# Reshaping a nanobody interface with HmoB

The surface of the bacterial heme-degrading monooxygenase HmoB covered by this nanobody runs from a helical region, through a loop, to a β-strand. It presents hydrophobic side chains, charged groups and exposed backbone. All structures and outcomes here are computed, so every statement about binding is a prediction and not a measurement.

Target: MIVAMNCITVPENQVEEFERRFLQRERLLAKAPGFLRFDLLRRGRAGDYVVLTYWRSESDFRSWVKSDLFKRAHAREAERPLGGHSELRLYEVIDSESAAGSSFAALSPDDEHALGEALAN

Starting nanobody: QVQLQESGGGLVQAGGSLRLSCAASGNPLALINMGWYRQAPGKEREFVAAIDDDGKTKYADSVKGRFTISRDNAKNTVYLQMNSLKPEDTAVYYCASIGFLYWGQGTQVTVSS

In silico complex, binder last:
Amino acid sequence: MIVAMNCITVPENQVEEFERRFLQRERLLAKAPGFLRFDLLRRGRAGDYVVLTYWRSESDFRSWVKSDLFKRAHAREAERPLGGHSELRLYEVIDSESAAGSSFAALSPDDEHALGEALAN
Amino acid sequence: QVQLQESGGGLVQAGGSLRLSCAASGNPLALINMGWYRQAPGKEREFVAAIDDDGKTKYADSVKGRFTISRDNAKNTVYLQMNSLKPEDTAVYYCASIGFLYWGQGTQVTVSS
Repeated sequence: MIVAMNCITVPENQVEEFERRFLQRERLLAKAPGFLRFDLLRRGRAGDYVVLTYWRSESDFRSWVKSDLFKRAHAREAERPLGGHSELRLYEVIDSESAAGSSFAALSPDDEHALGEALAN
Repeated sequence: QVQLQESGGGLVQAGGSLRLSCAASGNPLALINMGWYRQAPGKEREFVAAIDDDGKTKYADSVKGRFTISRDNAKNTVYLQMNSLKPEDTAVYYCASIGFLYWGQGTQVTVSS
């Protein structure tokens, strides 16, 4: 399991448009093979964001980036770009814990069982 | 980190040609979908052309037939061949990573009549 962490800074005058584009986006990630979870994080109101996406493998994330779904998800940005910059980092998840029944769970119960069995062997 | 560096801008007469280059480095996932944008004084930055790592392209209507985007994946370089240049093409041209908000610093293109 990997996390793609995209740290994003946007100009303060574009913060409302940035958030609007994400909140109103077509939900195409749920259709991508190997996609597990999406989080949009905000630090204050000055244009500091983190986009976290969770994938079963780096290969699944690479396939998403190459896909027509990815191009469709970013069509507005490709036509009318916002200012700003980002930094993309990939992380391997080496440990995870969730509260039972929490909407903040990093893994599903099935994914946690599969991982637990792999480590025990 | 991803770094994008444009080159090849300059002053050219109307009807002339220029070739822009974008040298790219860093995370190859951010370099799959690449594009060129331009910004004229007092205007918003606008789309010019895009290319994916398989060579599939897209163009703004204002540049179709005059501009050609291409890439050399071995050199991590994206090109914009600009032919039949017009004064209206005068702008700062930016290389970009589509979907990941990486931008070059831009190269000035000035087309004189």

Numbering is sequential along each chain and follows no antibody scheme. Initially, the nanobody's CDR1 lies against the target helices, CDR2 pairs with charged residues, and CDR3 hydrogen-bonds to the strand at target Ser86 and Leu88. Each round makes several replacements in the reference, the best design so far.

## Round 1: Leu29Ser/Asn33Glu/Gly99Asn

Binder Leu29 rests on target Phe61, Arg62 and Leu90. Asn33 hydrogen-bonds to the target's Val65 backbone and touches Phe70, while Gly99 makes little contact.

The replacements are predicted to be strongly deleterious, and no reliable pose emerges. Removing a hydrophobic side chain and putting a charge beside Phe70 could both be costly.

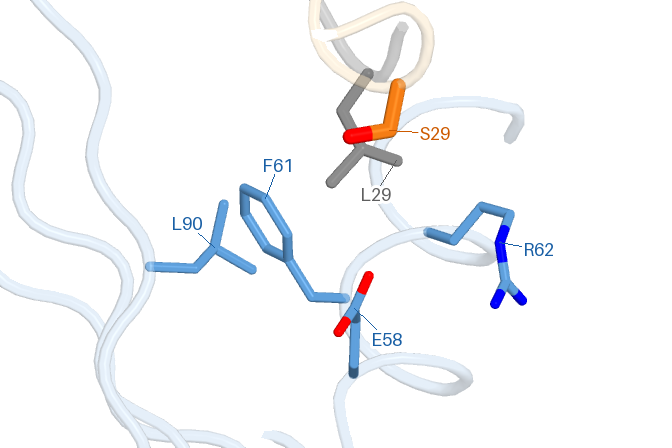
Leu29Ser, overlaid on the earlier pose near Phe61, Arg62 and Leu90, with the old side chain gray, the new one orange and target residues blue. Throughout, dashed lines are the polar contacts of just the one model drawn; the text counts only contacts that most of the models share.

## Round 2: Asp52Glu/Gly99Trp/Tyr102Asn

Binder Asp52 forms a salt bridge with target Lys71, and Gly99 grazes Phe70 and His74. Tyr102 lies over target Ser86 and Glu87, hydrogen-bonding to the Leu88 backbone.

Predicted affinity is lower. Glu52 keeps the salt bridge, Trp99 meets Phe70 and Lys71, and Asn102 bonds to the Ser86 backbone. However, binder Phe100 loses Phe70 and Asn33 loses its hydrogen bond, suggesting that the tryptophan crowds its neighbors.

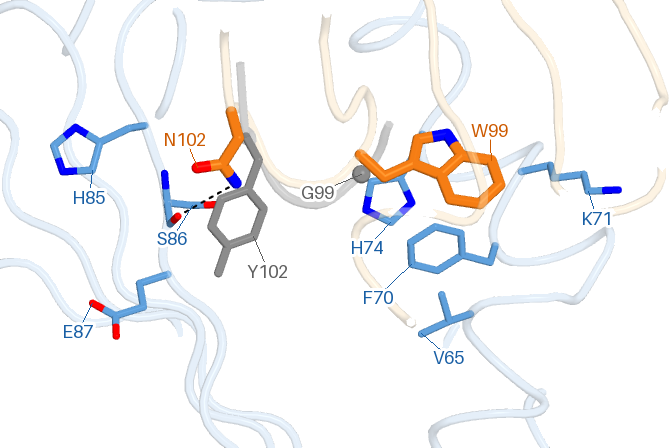
Tyr102Asn and Gly99Trp with target Phe70, Lys71, His74 and Ser86.

## Round 3: Asn33Leu/Ile98Leu/Phe100Arg

Binder Asn33 contacts target Val65 and Phe70, and Ile98 sits at the fringe. Phe100 nestles among target Phe61, Val65, Phe70 and Leu88.

The variant is inferior by the score. The pose shifts, with Leu98 reaching Val65 and Leu33 making only faint contact. Arg100 turns toward target Lys71, His74 and Ala78, probably because its charge is ill suited to the hydrophobic cluster.

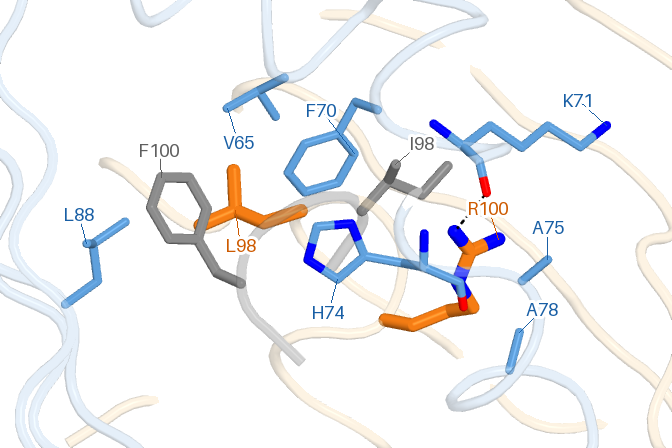
Phe100Arg and Ile98Leu near target Val65, Phe70, Lys71 and His74, with the old binder overlaid on the new pose.

## Round 4: Ile32Leu/Leu101Tyr/Tyr102Arg

Binder Ile32 leans on target Val65 and Lys66. Leu101 touches target His85 and pairs backbones with Ser86, and Tyr102 continues along the strand.

This combination is predicted to be deleterious. Leu32 keeps the same partners, and Tyr101 reaches target Ile8, Phe18 and Glu77. Arg102 only brushes the strand, so the loss of tyrosine's packing and hydrogen bond may outweigh those gains.

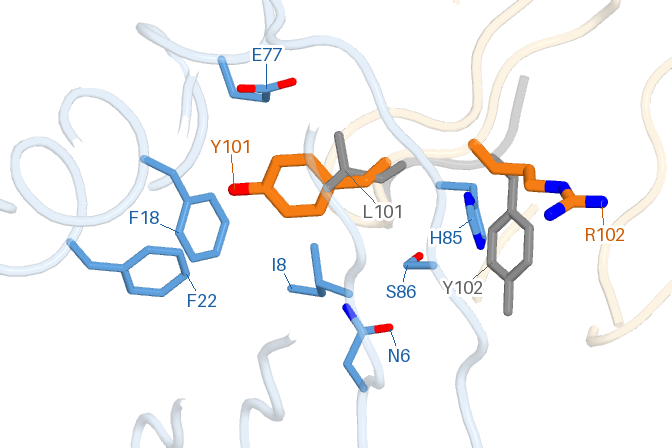
Leu101Tyr and Tyr102Arg with target Ile8, Phe18, Glu77, His85 and Ser86.

## Round 5: Ile32Trp/Lys56Glu/Leu101Ser

Binder Ile32 covers target Val65 and Lys66, Lys56 skims Lys71, and Leu101 sits against His85.

Predicted affinity falls. Trp32 retains only Lys66, Ser101 largely disengages, and binder Asp53 loses its salt bridge to Lys66. Glu56 pairs with Lys71 but approaches the like-charged target Asp68. Reduced packing plausibly contributes to the decline.

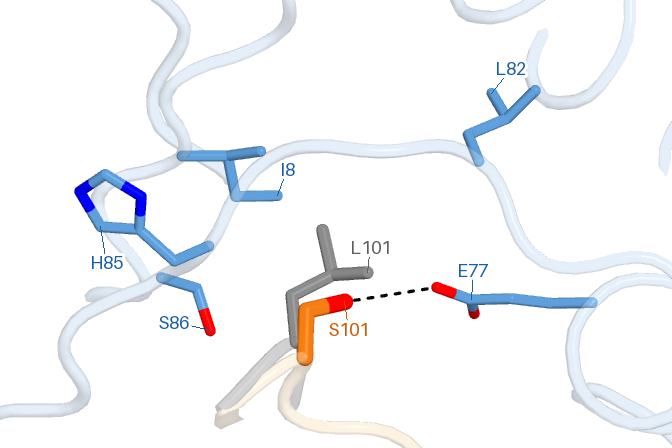
Leu101Ser near target Glu77, His85 and Ser86.

## Round 6: Ile32Thr/Phe100Pro/Leu101Tyr

Binder Ile32 contacts the target helix. Phe100 fills the hydrophobic cluster, and both it and Leu101 hydrogen-bond to target Ser86 through their backbones.

The variant is far inferior by the score and has no dependable pose. Proline lacks both an aromatic ring and a backbone NH, so it may disturb packing and strand pairing together.

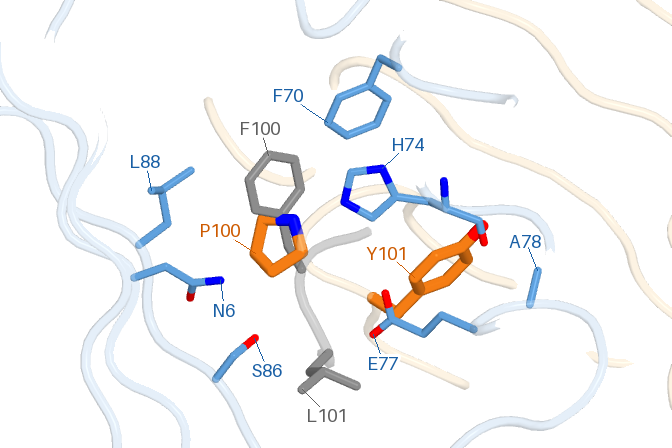
Leu101Tyr and Phe100Pro with target Phe70, Glu77, Ser86 and Leu88.

## Round 7: Ile32Phe/Ile98Asn

Binder Ile32 sits on target Val65 and Lys66, whereas Ile98 only grazes Phe70 and Ala78.

Predicted affinity is much lower, and the complex cannot be placed with confidence. The ring may fit poorly against the helix, or Ile98 may support the shape of CDR3; the contacts cannot distinguish these possibilities.

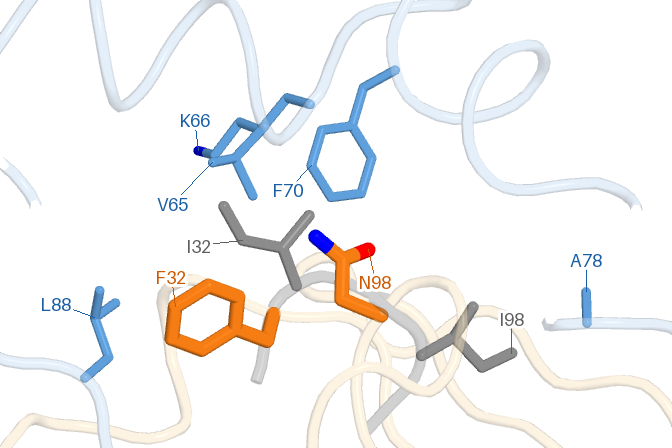
Ile32Phe and Ile98Asn near target Val65, Lys66, Phe70 and Ala78.

## Round 8: Asn27Ile/Lys58Tyr/Tyr102Trp

Binder Asn27 lies lightly against target Leu88 and Leu90. Lys58 forms a salt bridge with target Glu79, and Tyr102 lines the strand.

The set is predicted to be severely deleterious. All three replacements exchange polar groups for more hydrophobic ones, but without a trustworthy pose the cause remains unresolved.

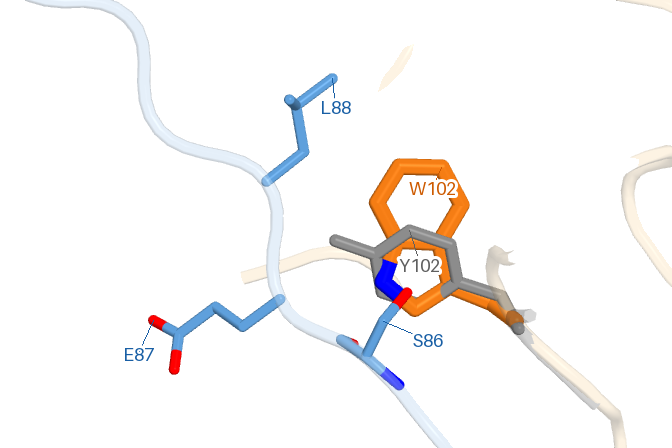
Tyr102Trp, overlaid on the earlier pose beside target Ser86, Glu87 and Leu88.

## Round 9: Asp52Gln/Asp54Tyr/Lys58Val

In CDR2, Asp52 pairs with target Lys71, Asp54 lies near Lys66, and Lys58 pairs with Glu79.

Predicted affinity drops sharply, leaving the binding geometry uncertain. Neither salt bridge can form with these neutral side chains, and removing two acids probably weakens attraction to the target's lysines.

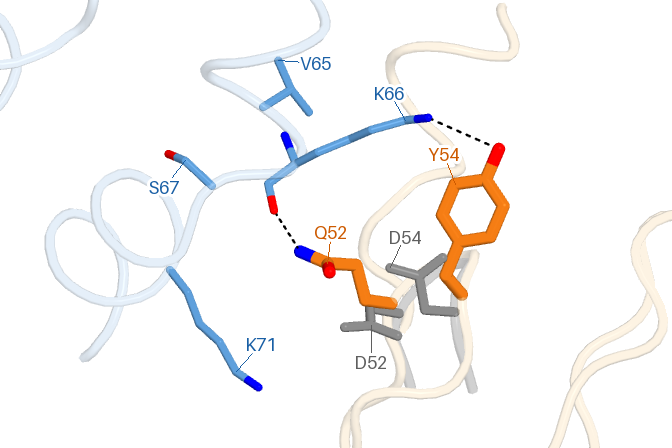
Asp52Gln and Asp54Tyr near target Lys66 and Lys71.

## Round 10: Ile32Leu/Asn33Ser

These neighboring binder residues share target Val65. Ile32 also touches Lys66, and Asn33 touches Phe70.

The pair is far inferior by the score. Leu32 preserves its contacts, but Ser33 finds no stable partner and binder Phe100 loses target Phe61. Serine appears too short to reach the helix, although a cost from Leu32 cannot be excluded.

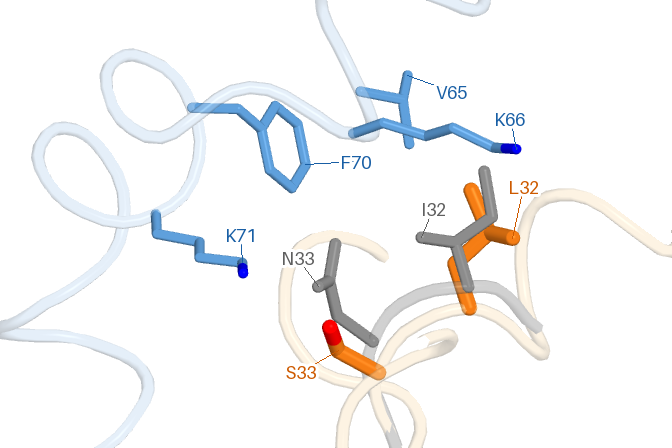
Ile32Leu and Asn33Ser with target Val65, Lys66 and Phe70.

## Round 11: Ile32Glu/Lys58Phe/Leu101Asn

Binder Ile32 contacts target Val65 and Lys66, Lys58 pairs with Glu79, and Leu101 adjoins His85 and Ser86.

Predicted affinity is far lower, with no convincing pose. A carboxylate against Val65 is one plausible liability, though the three effects cannot be separated.

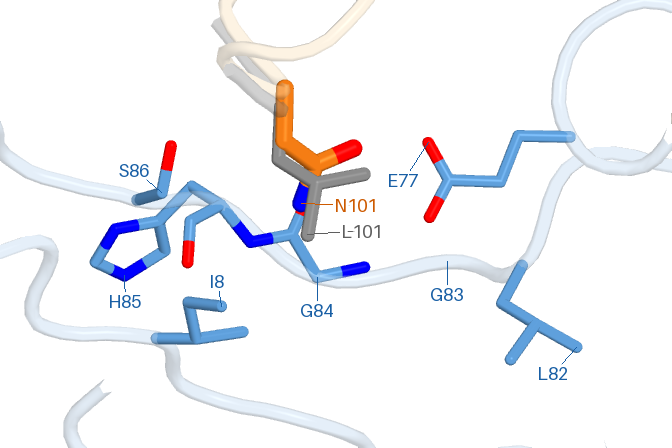
Leu101Asn near target Leu82, His85 and Ser86.

## Round 12: Ile32Ala/Asp52Asn/Phe100Tyr

Binder Ile32 rests on the target helix, Asp52 pairs with Lys71, and Phe100 occupies the cluster around Phe70 and Leu88.

These replacements are predicted to be highly deleterious, and the pose is again unreliable. Alanine offers less packing surface and asparagine cannot form a salt bridge, which could explain the result whatever the tyrosine does.

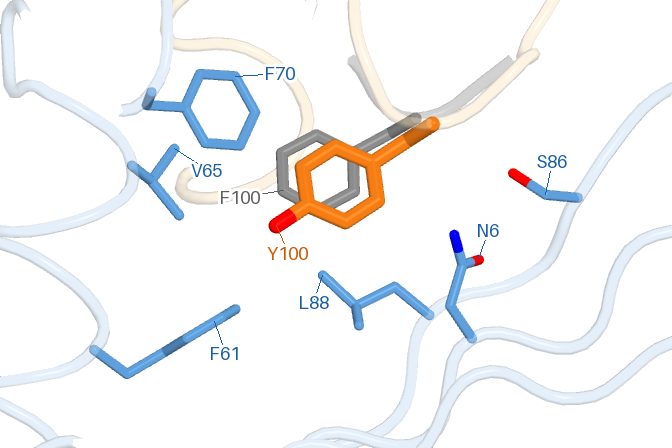
Phe100Tyr among target Phe61, Val65, Phe70 and Leu88.

## Round 13: Leu29Phe/Ile98Thr/Phe100Ile

Binder Leu29 and Phe100 both touch target Phe61 as part of their hydrophobic contacts, while Ile98 is peripheral.

The variant is inferior by the score. Phe29 keeps target Arg62 and Leu90 but loses Phe61, Thr98 stays peripheral, and Ile100 packs only against Leu88. Isoleucine seems unable to span the cluster as a ring does. The starting design is still the reference.

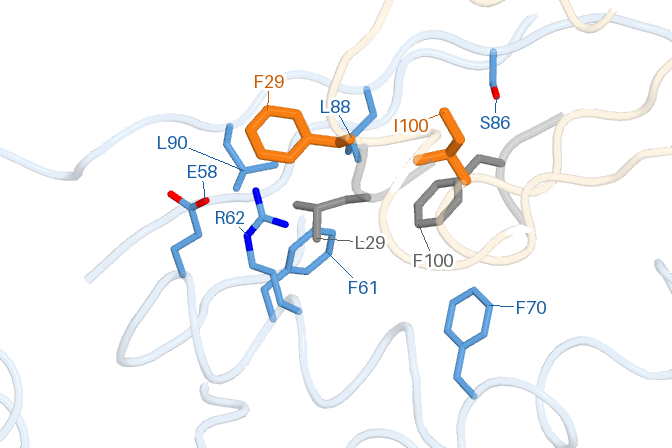
Leu29Phe and Phe100Ile with target Phe61, Arg62, Leu88 and Leu90.

## Round 14: Asn33Leu/Leu101Tyr

Binder Asn33 bonds to the target's Val65 backbone and touches Phe70. Leu101 contacts target His85 and pairs with the Ser86 backbone.

Predicted affinity is higher, and this variant becomes the reference. Leu33 packs against Val65, Phe70 and Lys71, while Tyr101 extends to target Ile8 and Glu77. CDR1 also resettles: Leu29 exchanges target Phe61 and Arg62 for Leu88, Ile32 gains Arg62, and Asn27 bonds to the Leu88 backbone.

The new packing probably compensates for lost hydrogen bonds. Both replacements appeared earlier in inferior variants, showing that a combined result is no verdict on each member.

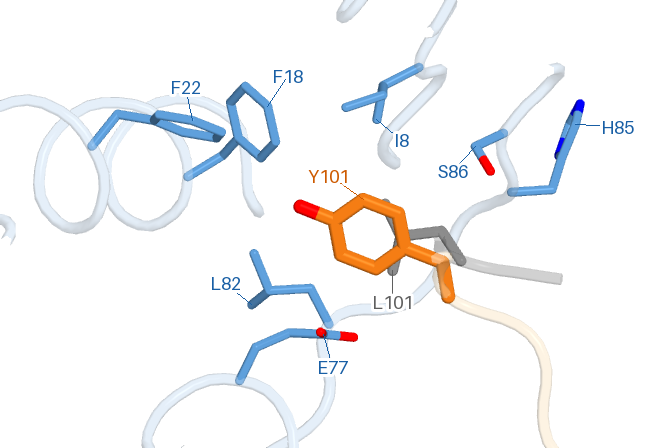
Leu101Tyr with target Ile8, Glu77, His85 and Ser86.

## Round 15: Asp53Glu/Lys58Asp/Tyr102Phe

In the new reference, binder Asp53 forms salt bridges with target Arg62 and Lys66. Lys58 now pairs with target Asp68 while lying against Lys71, and Tyr102 bonds to the Ser86 backbone.

The set is predicted to be beneficial and is carried forward. Glu53 keeps both salt bridges, and Asp58 forms one with Lys71. Phe102 makes little contact, and binder Leu33 loses Val65. Reversing the charge beside Lys71 is a plausible source of the gain, but it is not tested alone.

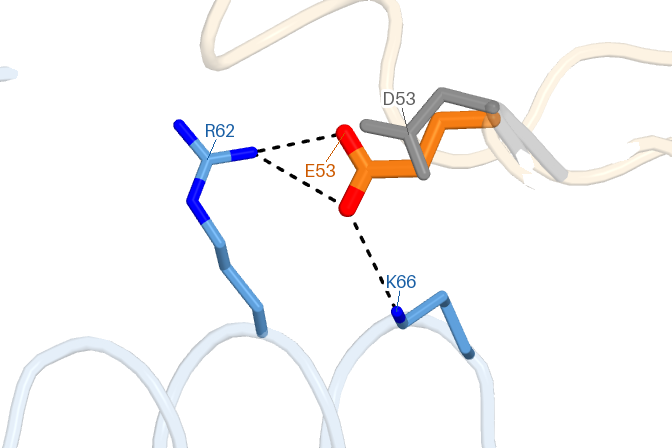
Asp53Glu with target Arg62 and Lys66.

## Round 16: Phe100Tyr/Tyr101Asn/Phe102Ile

Binder Phe100 touches target Val65, Phe70 and Leu88 and bonds to Ser86 through its backbone. Tyr101 lies against target Ile8, Glu77 and His85, and Phe102 skims Ser86.

The variant is superior by the score and becomes the reference. Tyr100 retains Phe70 and Leu88, Asn101 hydrogen-bonds to the backbone of target Leu82, and Ile102 remains marginal. Binder Glu44 gains contact with target Glu79. The new hydrogen bond may help, but with so much packing lost, the contacts do not fully explain the improvement.

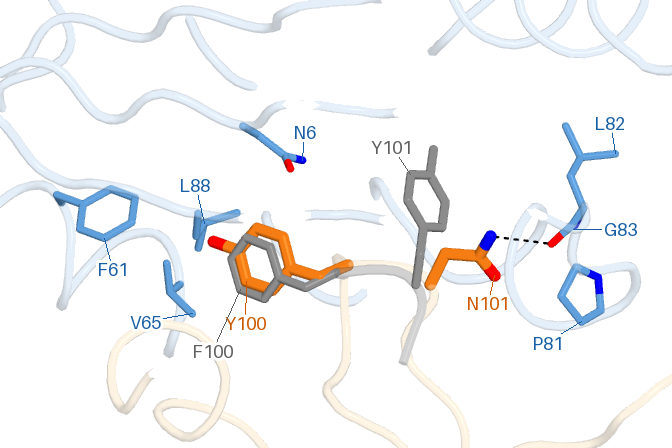
Phe100Tyr and Tyr101Asn near target Phe61, Val65, Leu82 and Leu88.

## The resulting design

The round 16 variant is the best overall, with a confidently modelled interface and a predicted affinity far above that of the start. Its net replacements are Asn33Leu/Asp53Glu/Lys58Asp/Phe100Tyr/Leu101Asn/Tyr102Ile.

Final nanobody: QVQLQESGGGLVQAGGSLRLSCAASGNPLALILMGWYRQAPGKEREFVAAIDEDGKTDYADSVKGRFTISRDNAKNTVYLQMNSLKPEDTAVYYCASIGYNIWGQGTQVTVSS

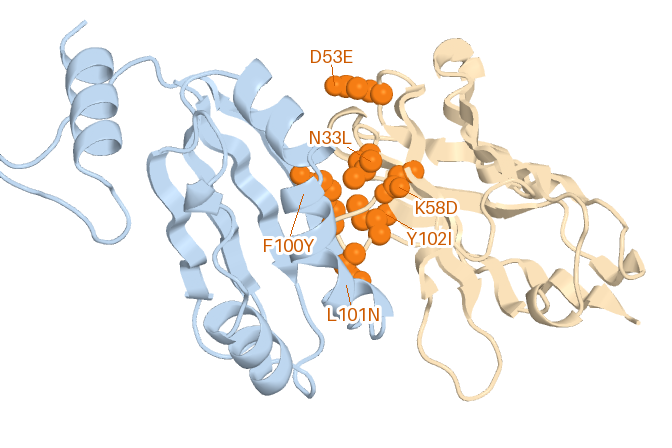
The whole final complex, with the target pale blue, the binder pale orange and side chains that differ from the start as orange spheres.

## What HmoB wants from a binder

The predictions favor hydrophobic coverage of the helices and strand. Binder Leu29 covers target Leu88 to Leu90, Ile32 covers Arg62, Val65 and Lys66, and Leu33 covers Phe70 and Lys71. Position 100 does best with an aromatic ring, phenylalanine or tyrosine, against Phe70 and Leu88.

They also favor an acidic CDR2. Binder Asp52, Glu53, Asp54 and Asp58 face target Arg62, Lys66 and Lys71, although nearby Asp68 may limit further negative charge. At the other end, framework Tyr37, Arg45 and Trp103 engage the target between Ala78 and Pro81. Position 101 can either pack as tyrosine or hydrogen-bond as asparagine, and position 102 makes little contact in the final pose.

The modelled outcomes argue against replacing Ile32, putting serine at 29 or 33, neutralizing Asp52, or placing arginine, proline or isoleucine at 100. Because every replacement is made alongside others, these preferences remain inferences about combinations.